Researcher: The target is a DUF2089 domain-containing protein from Spirochaetota, or possibly one domain of it, and the binder is an antibody Fv.

Target: MMKTIGCPGCGKKMVIKTLHCAQCDITVTGTFYSHTFGYLDKDSLDFVENFILTRGNMKEMEEILGVSYPTVKSRLDKIIKDLQDIKRNEEN

Starting design: VH: EVKLDETGGGLVQPGRPMKLSCVASGFKIEYNDINWVRQSPEKGLEWVAQISSKLVGGETYYSDSVKGRFTISRDDSKSSVYLQMNNLRAEDMGIYYCTSHVDGLTYWGQGTLVTVSA VL: DVVMTQTPLSLPVSLGDQASISCRSSQSLQDSDGTNYLHWYLQKPGQSPKLLIYKASNRFSGVPDRFSGSGSGTDFTLKISRVEAEDLGVYFCSQDYSHPLTFGGGTKLEIK

Predicted structure:
């Protein structure tokens, strides 16, 4: 599992710009992600982490995030839709 | 103890602005949802706007009837949430309540009256 | 938006009567764990709404046991076993199952 590292200068999410093949010694520069979750913003990733750690317990999510039930539900639905869109685009 | 105190209501002419304030105590406003809900004899209780917990991005949301005219904001240092109401109309008249969702319960302030009169 | 329909709009009673107020929603308010996101409030003249029952059937702290809530899904009921003078006012149901928060039109409990 790849760790998400915040920028030491500003704290924002860093992106992977370089991949290196140790076998061929080829370097590729671009914008890369280690998983489809990599396309999610930091707030969405934090939400998903809490959702897994609470085993999807909605009451605990409300308490941890300081939000009401419909906010937890609508945020989850949006993340699900975003992941579905990401997976569809990857197949293309 | 969770408490919410609204101020800033009063008489205003149509088309003019007004700003409501909500001072919170007993919890941190930056980590809890804050809503404005209004009450009129004609429409009853009606949700107006929300500023969400910073833990989910601190986004703002508005009902269709006020979108583009009202702005919700907060000042964490003063434990305060504001509702800037521009271009007020007769249908905006009513009692405005500040509400917060804290530890699974919804808390209400005492309300502040907004009267819109030509 | 979830439409909340309360009946009756006015409920005249004598002190000591039983009272029953209905709230129906345009869609289910029940989560997969069985929790119903339906709440009951009482608003006395000149006051803000005060929570009575949360999540369909749970009495809020300090609420007398003559108040009870029941129902699930789309149909909910608030019952007052013996009405007292302090119970008079307007009762509202509300839902926070879906954005935006929506409210019933209210039921005025008043003396015959």
């Amino acid at each position: 599992m790849m760790k998400t590292i915040g920028c030491p200068g500003c704290g924002k999410k860093m992106v992977i710009k370089t991949l290196h093949c140790a076998q061929c010694d080829i370097t590729v520069t671009g914008t890369f992600y280690s998983h489809t979750f990599g396309y999610l913003d930091k707030d969405s990733l934090d939400f998903v982490e809490n959702f897994i750690l609470t085993r999807g317990n909605m009451k605990e999510m409300e308490e941890i995030l300081g939000v009401s039930y419909p906010t937890v539900k609508s945020r989850l639905d949006k993340i699900i839709k975003d992941l579905q869109d990401i997976k569809r685009n990857e197949e293309n | 103890e969770v408490k919410l105190d609204e101020t800033g209501g009063g008489l205003v002419q149509p088309g003019r602005p007004m700003k409501l304030s909500c001072v919170a105590s007993g919890f941190k406003i930056e980590y809890n949802d804050i809503n404005w809900v209004r009450q009129s004899p004609e429409k009853g209780l009606e949700w107006v706007a929300q500023i969400s917990s910073k833990l989910v991005g601190g986004e703002t949301y508005y009902s269709d009837s006020v979108k583009g005219r009202f702005t919700i904001s907060r000042d964490d240092s003063k434990s305060s949430v504001y509702l800037q109401m521009n271009n007020l109309r007769a249908e905006d008249m009513g009692i405005y309540y500040c509400t917060s969702h804290v530890d699974g319960l919804t808390y209400w302030g005492q309300g502040t009256l907004v009267t819109v009169s030509a | 938006d979830v439409v909340m329909t309360q009946t009756p709009l006015s409920l005249p009673v004598s002190l000591g009567d039983q009272a029953s107020i209905s709230c129906r929603s345009s869609q289910s308010l029940q989560d997969s764990d069985g929790t119903n996101y339906l709440h009951w409030y009482l608003q006395k003249p000149g006051q803000s709404p005060k929570l009575l029952i949360y999540k369909a059937s749970n009495r809020f702290s300090g609420v007398p046991d003559r108040f009870s809530g029941s129902g699930s899904g789309t149909d909910f009921t608030l019952k007052i076993s013996r009405v007292e003078a302090e119970d008079l006012g307007v009762y509202f149901c509300s839902q926070d199952y879906s954005h935006p928060l929506t409210f019933g039109g209210g039921t005025k409990l008043e003396i015959k």

Where does the antibody sit?

Modeller: On a patch of helices and loops running from Thr54 to Arg75, with the Gly66–Ser68 loop leading into a helix that carries Tyr69, Pro70 and Thr71. Numbering is sequential along each chain; H: and L: mark the antibody's heavy and light chains, and residues without a prefix belong to the target. All structures and binding effects here come from computed interfaces, not from measurements.

Researcher: What does L:p.His99Trp do?

Modeller: The score is essentially level, so the starting design stays. In CDR-L3, histidine rests on Pro70 and Thr71 and hydrogen-bonds to the Thr71 side chain and backbone. Tryptophan keeps the Pro70 packing and the side-chain bond, apparently a fair exchange.

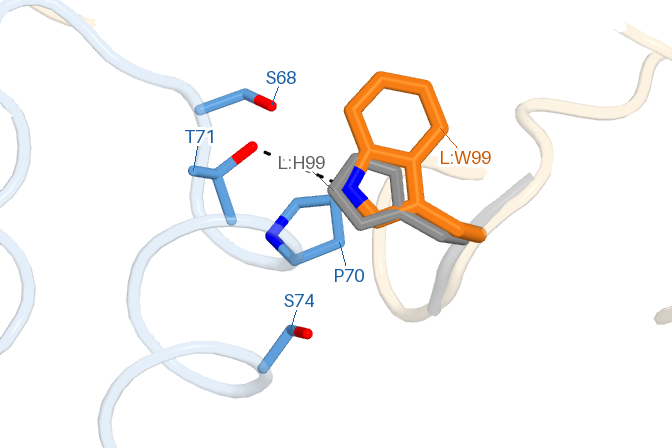
L:p.His99Trp beside Pro70, Thr71 and Ser74, with the old side chain gray, the new one orange and target residues blue. The close-ups each come from a single predicted structure, whose polar contacts are dashed; only those that persist from model to model count as bonds in the text.

Researcher: And H:p.Asp33Arg?

Modeller: Predicted affinity falls, and the edit is dropped. This CDR-H1 aspartate lies against Val67 and hydrogen-bonds to Thr71 and the backbones of Gly66 and Ser68. The variant has no reliable placement, but a long, positive side chain seems a poor substitute for a short hydrogen-bond acceptor.

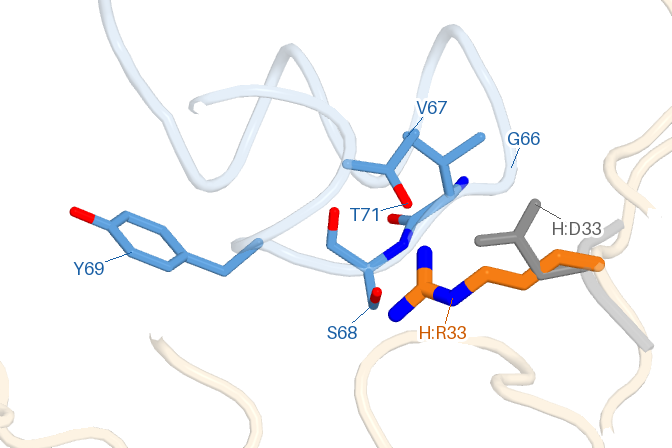
H:p.Asp33Arg overlaid on the earlier pose, near Val67, Ser68 and Thr71.

Researcher: How about H:p.Asp33Gly, H:p.Ser53Ala and L:p.Tyr37Asn together?

Modeller: They underperform in silico. They remove the aspartate's carboxylate, the CDR-H2 hydroxyl that bonds to the Leu65 backbone, and the CDR-L1 ring lying on Tyr69. Any of these losses could matter, and the new binding geometry is uncertain.

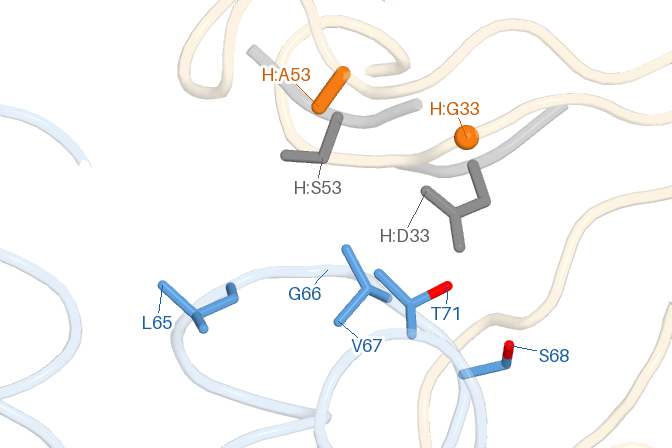
H:p.Asp33Gly and H:p.Ser53Ala overlaid on the earlier pose, near Leu65, Val67 and Thr71.

Researcher: What comes of H:p.Val56Ala with L:p.Tyr37Phe?

Modeller: The pair is inferior by the score. H:Val56 covers Leu65 and Val67, and alanine offers less hydrophobic surface. Phenylalanine keeps the ring that meets Tyr69 but lacks the hydroxyl. No dependable pose emerges, and the two effects cannot be separated.

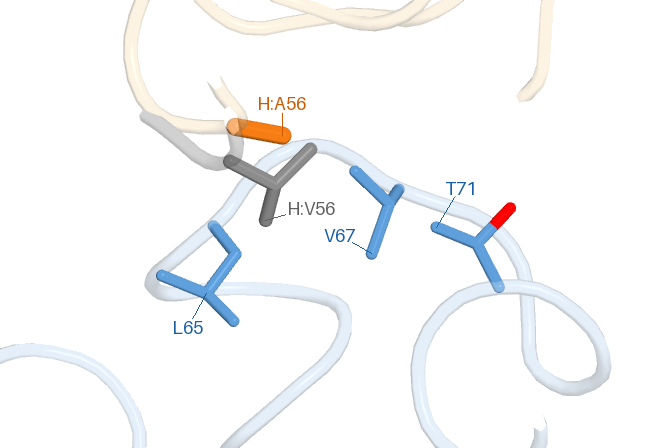
H:p.Val56Ala overlaid on the earlier pose, near Leu65 and Val67.

Researcher: What about L:p.Ser98Asn?

Modeller: Predicted affinity holds steady, so it is not kept. The CDR-L3 serine only grazes Pro70 and Lys73, while asparagine hydrogen-bonds to Lys73. A bond at the rim may gain little over one to water.

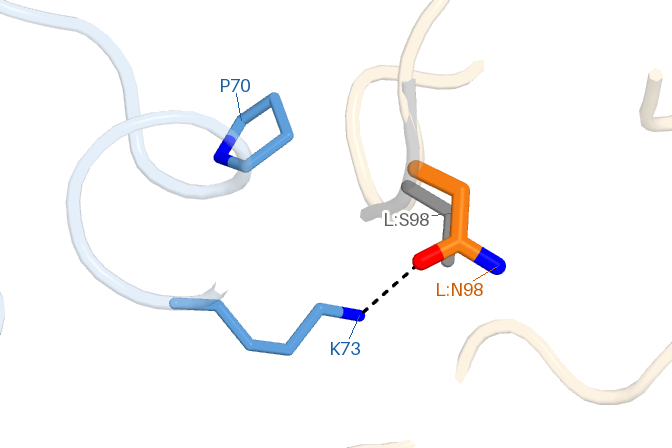
L:p.Ser98Asn beside Pro70 and Lys73.

Researcher: How do H:p.Asp33Thr, L:p.Tyr37Phe and L:p.Ser98Glu fare?

Modeller: The modelled interface deteriorates. Glutamate could in principle pair with Lys73, but the variant cannot be placed with confidence. Losing the carboxylate near Ser68 and Thr71 is a plausible cost, though the edits are not isolated.

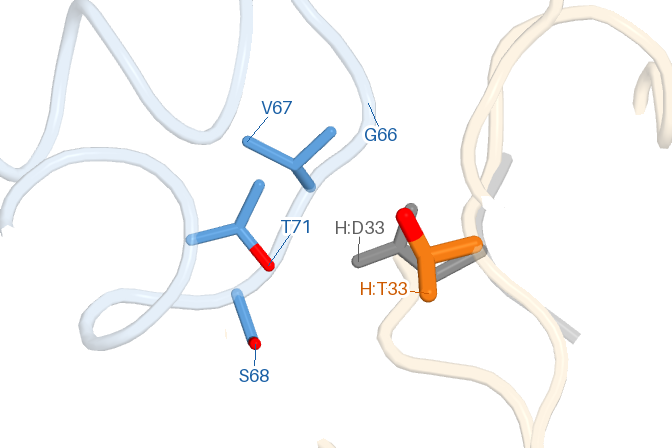
H:p.Asp33Thr overlaid on the earlier pose, near Val67, Ser68 and Thr71.

Researcher: And H:p.Asn32Asp with L:p.Tyr37Asn?

Modeller: That combination is predicted to diminish binding. One edit adds negative charge at a CDR-H1 position that merely brushes Gly66; the other removes the ring against Tyr69. The pose is unresolved, and either could be responsible.

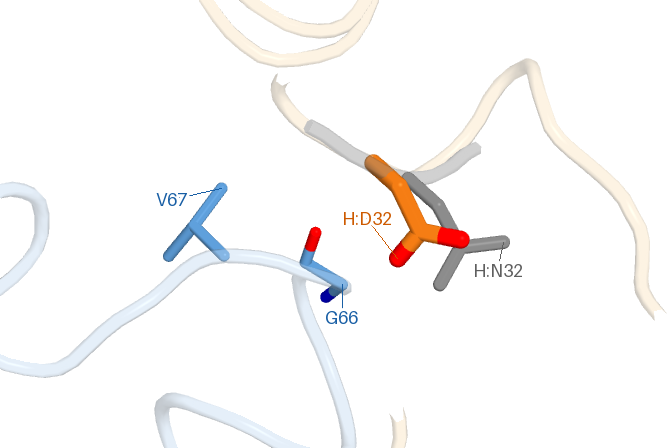
H:p.Asn32Asp overlaid on the earlier pose, near Gly66 and Val67.

Researcher: What happens with H:p.His101Met and L:p.His99Arg?

Modeller: They underperform in silico, so the starting design remains the best design so far. H:His101, in CDR-H3, bonds to Glu62 and lies on Val67 and Ser68, while L:His99 meets Pro70 and Thr71. Flexible chains may fit these surfaces less well than rings, though no trustworthy pose confirms it.

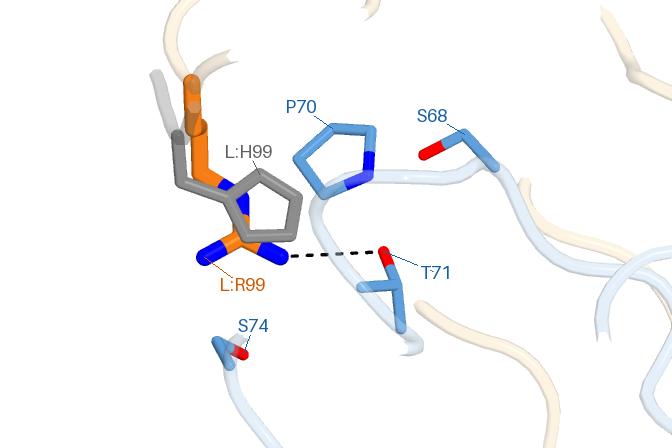
L:p.His99Arg near Ser68, Pro70, Thr71 and Ser74.

Researcher: What about L:p.Asp96Glu with L:p.His99Trp?

Modeller: Predicted affinity rises, and both edits carry forward. Tryptophan again packs on Pro70 and bonds to Thr71. At position 96 in CDR-L3, aspartate's packing on Pro70 gives way to glutamate's light touches along Ser68, Tyr69 and Pro70. Tryptophan alone is neutral, which points to glutamate or the pairing, but the contacts offer no clear reason.

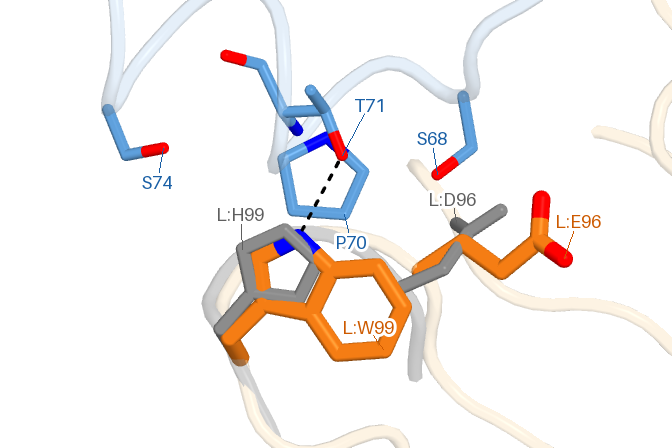
L:p.His99Trp and L:p.Asp96Glu beside Ser68, Pro70, Thr71 and Ser74.

Researcher: How does H:p.Asn32Leu compare with that design?

Modeller: It is inferior by the score. Asparagine's slight contact with Gly66 disappears, and leucine finds no lasting partner. H:Asp33 and H:Gln50 gain bonds to Thr71, and H:Val56 reaches Phe47. However, the bonds from H:Asp33 to Gly66, H:Ser53 to Leu65 and H:His101 to Glu62 are lost.

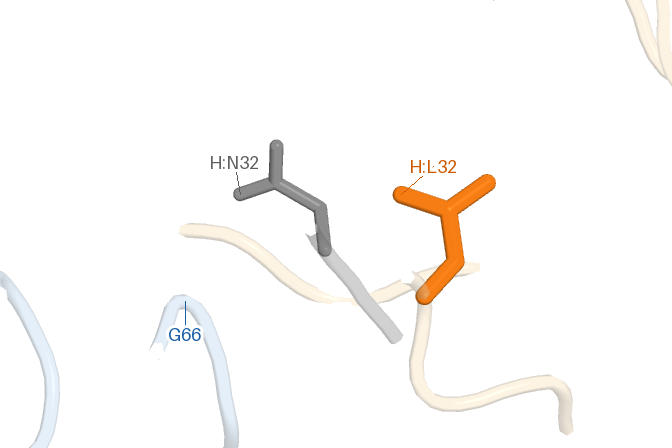
H:p.Asn32Leu near Gly66.

Researcher: And H:p.Asn32Arg?

Modeller: The modelled interface improves, making this the best design so far. Arginine only skims Gly66, as asparagine does, but neighboring H:Asp33 gains bonds to Ser68 and Thr71 and packs against Thr71. The effect may be indirect. The bonds lost with leucine are lost here too, so the contacts only partly explain the difference.

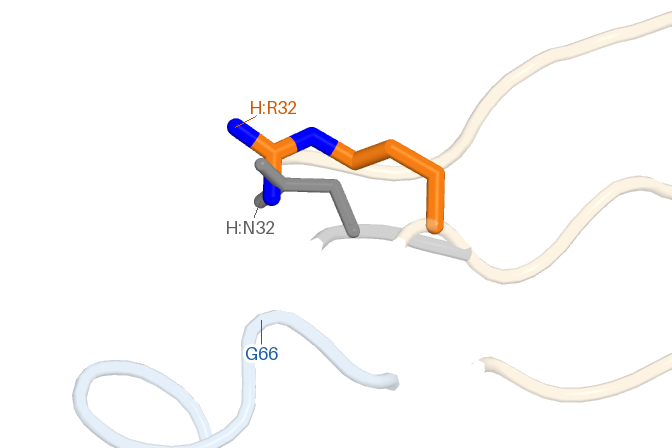
H:p.Asn32Arg near Gly66.

Researcher: What do H:p.Gln50Lys, H:p.Ser53Phe and H:p.His101Thr do?

Modeller: Predicted affinity falls sharply. They replace the CDR-H2 glutamine that bonds to Thr71, put a bulky ring where serine just reaches Leu65 and Val67, and shrink the side chain covering Val67 and Ser68. Crowding or lost contact could contribute, but the variant's position is uncertain.

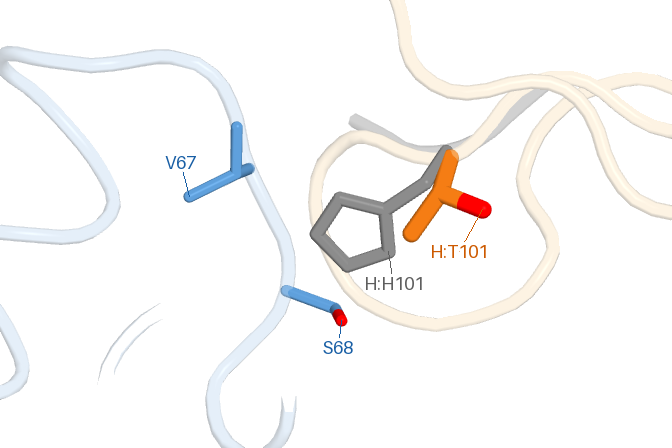
H:p.His101Thr overlaid on the earlier pose, near Val67 and Ser68.

Researcher: How about H:p.Ser52Gly with H:p.Val56Ala?

Modeller: The pair is far inferior by the score, and no convincing pose forms. H:Ser52 hardly meets Thr71, whereas H:Val56 now nestles against Phe47, Leu65, Val67 and Arg75. Trimming valine may leave a gap, and glycine may loosen CDR-H2. Both trials containing this alanine lose ground, though neither tests it alone.

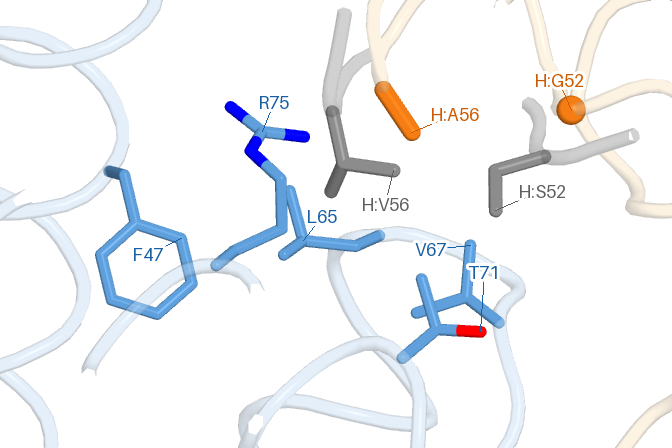
H:p.Val56Ala and H:p.Ser52Gly near Phe47, Leu65, Val67, Thr71 and Arg75.

Researcher: What about H:p.Val102Tyr?

Modeller: The score barely moves, and the edit is left out. Neither side chain at this CDR-H3 position keeps contact with the target. Elsewhere, L:Asp31 gains a bond to Tyr69 while H:His101 slips off Val67, changes that may cancel.

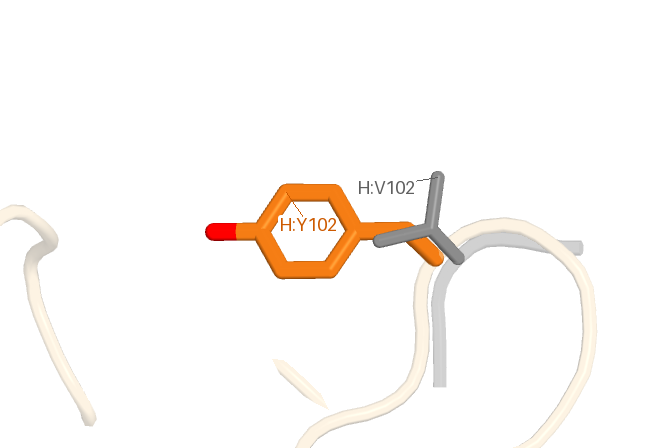
H:p.Val102Tyr, with no target residue near enough to draw.

Researcher: And L:p.Asp33Tyr?

Modeller: It is predicted to boost binding and joins the best design so far. This CDR-L1 aspartate scarcely reaches Asn57. Tyrosine lies across Gly56 and Asn57 and hydrogen-bonds to the Arg55 backbone, so its flat ring and hydroxyl seem well suited to that loop. Meanwhile, framework residue H:Tyr61 gains a bond to Ser74, L:Trp99 trades its Ser74 bond for packing on Thr71 and Ser74, and H:Leu55 leaves Leu65.

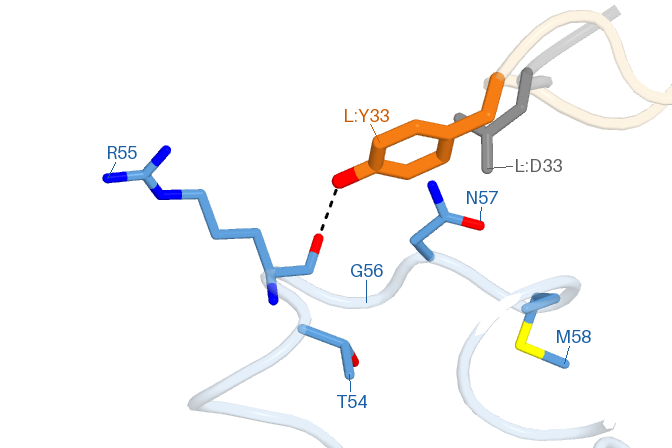
L:p.Asp33Tyr beside Arg55, Gly56 and Asn57.

Researcher: What follows from H:p.Asp33Gln with H:p.Ser53Arg?

Modeller: The modelled interface deteriorates badly. H:Asp33 now bonds to Thr71 and to both the side chain and backbone of Ser68. Glutamine is longer and uncharged, and may not reproduce that arrangement, while arginine could crowd Leu65 and Val67. Without a credible pose, both explanations remain tentative.

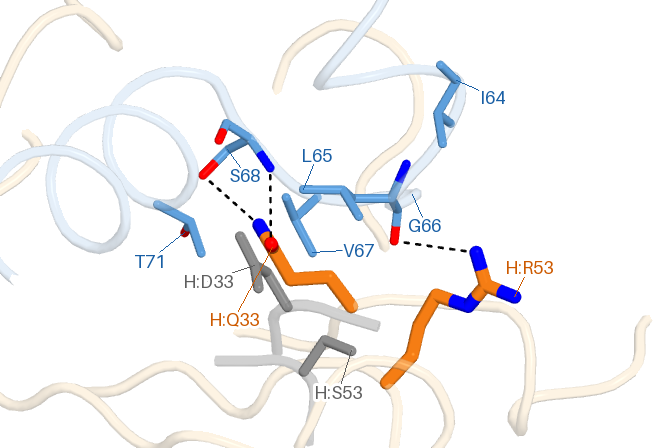
H:p.Asp33Gln and H:p.Ser53Arg near Leu65, Val67, Ser68 and Thr71.

Researcher: How do H:p.His101Phe, H:p.Val102Tyr and L:p.Tyr97Leu fare?

Modeller: They outperform the best design so far in silico, and all three are kept. Phenylalanine still covers Val67 and Ser68, without histidine's bond to the Val67 backbone. Leucine in CDR-L3 preserves packing on Tyr69 but loses a backbone bond with Lys73, and H:Tyr102 remains clear of the target. L:Asp31 leaves Tyr69, while L:Glu96 packs against it and bonds to its backbone, despite nearing the like-charged Glu62. Better nonpolar fit is plausible, but no single edit can take the credit.

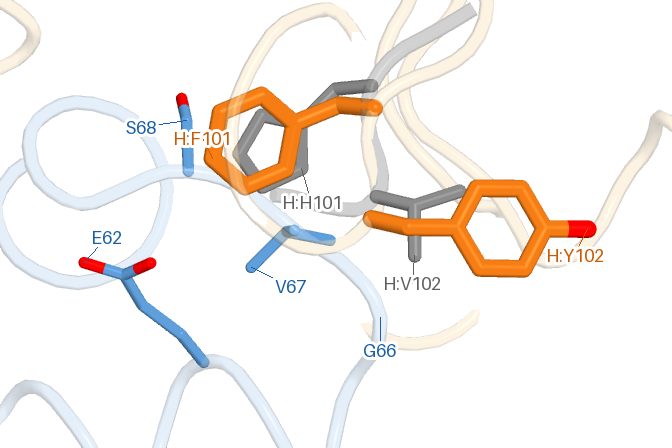
H:p.His101Phe and H:p.Val102Tyr with Glu62, Val67 and Ser68.

Researcher: And L:p.Trp99Phe?

Modeller: Predicted affinity falls steeply, so tryptophan stays. It spans Pro70, Thr71 and Ser74, whereas phenylalanine reaches only Pro70. L:Thr35 and L:Tyr37 also lose hold of Lys59, and new contacts elsewhere, including H:Tyr61 on Ser74, evidently do not compensate. Since the smaller histidine matches tryptophan in the starting design, ring polarity may matter as well as size.

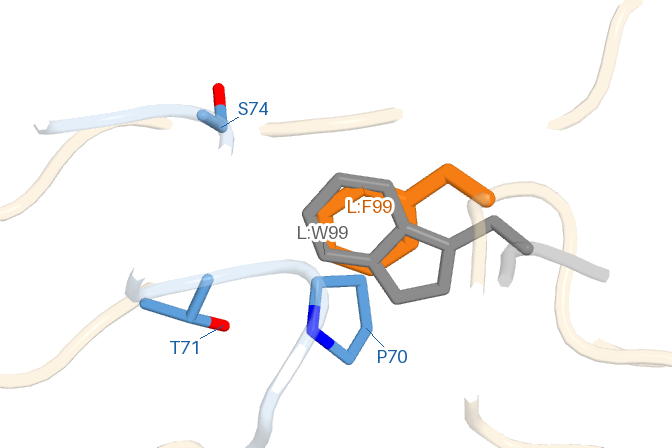
L:p.Trp99Phe beside Pro70, Thr71 and Ser74.

Researcher: Which design is best overall?

Modeller: The one carrying H:p.Asn32Arg, H:p.His101Phe, H:p.Val102Tyr, L:p.Asp33Tyr, L:p.Asp96Glu, L:p.Tyr97Leu and L:p.His99Trp. It is far superior to the start by the score, with moderate confidence in its predicted interface.

Final design: VH: EVKLDETGGGLVQPGRPMKLSCVASGFKIEYRDINWVRQSPEKGLEWVAQISSKLVGGETYYSDSVKGRFTISRDDSKSSVYLQMNNLRAEDMGIYYCTSFYDGLTYWGQGTLVTVSA VL: DVVMTQTPLSLPVSLGDQASISCRSSQSLQDSYGTNYLHWYLQKPGQSPKLLIYKASNRFSGVPDRFSGSGSGTDFTLKISRVEAEDLGVYFCSQELSWPLTFGGGTKLEIK

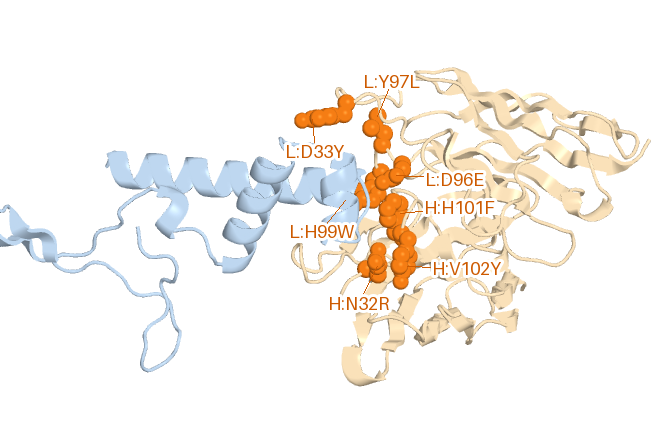
The whole final complex, with the target pale blue, the binder pale orange and the changed side chains as orange spheres.

Researcher: So what does this target want from a binder?

Modeller: The predictions favor a polar center surrounded by close packing. Ser68 and Thr71 suit a short, acidic hydrogen-bond acceptor at H:Asp33, with H:Gln50 also bonding to Thr71. Around them, H:Leu55 and H:Val56 supply hydrophobic cover for Leu65, H:Phe101 lays a ring on Val67 and Ser68, and L:Trp99 spreads a broad ring over Pro70, Thr71 and Ser74. Tyr69 is enclosed by L:Tyr37, L:Glu96 and L:Leu97. At the edge, the predictions favor L:Tyr33 against the Arg55–Asn57 loop and arginine at H:32, while L:Lys55 forms a salt bridge with Glu62.

They disfavor arginine at H:33, leucine at H:32 and phenylalanine at L:99. On evidence from combined edits only, they also argue against other replacements of H:Asp33, shrinking H:Val56, putting bulk at H:53 and replacing L:Tyr37.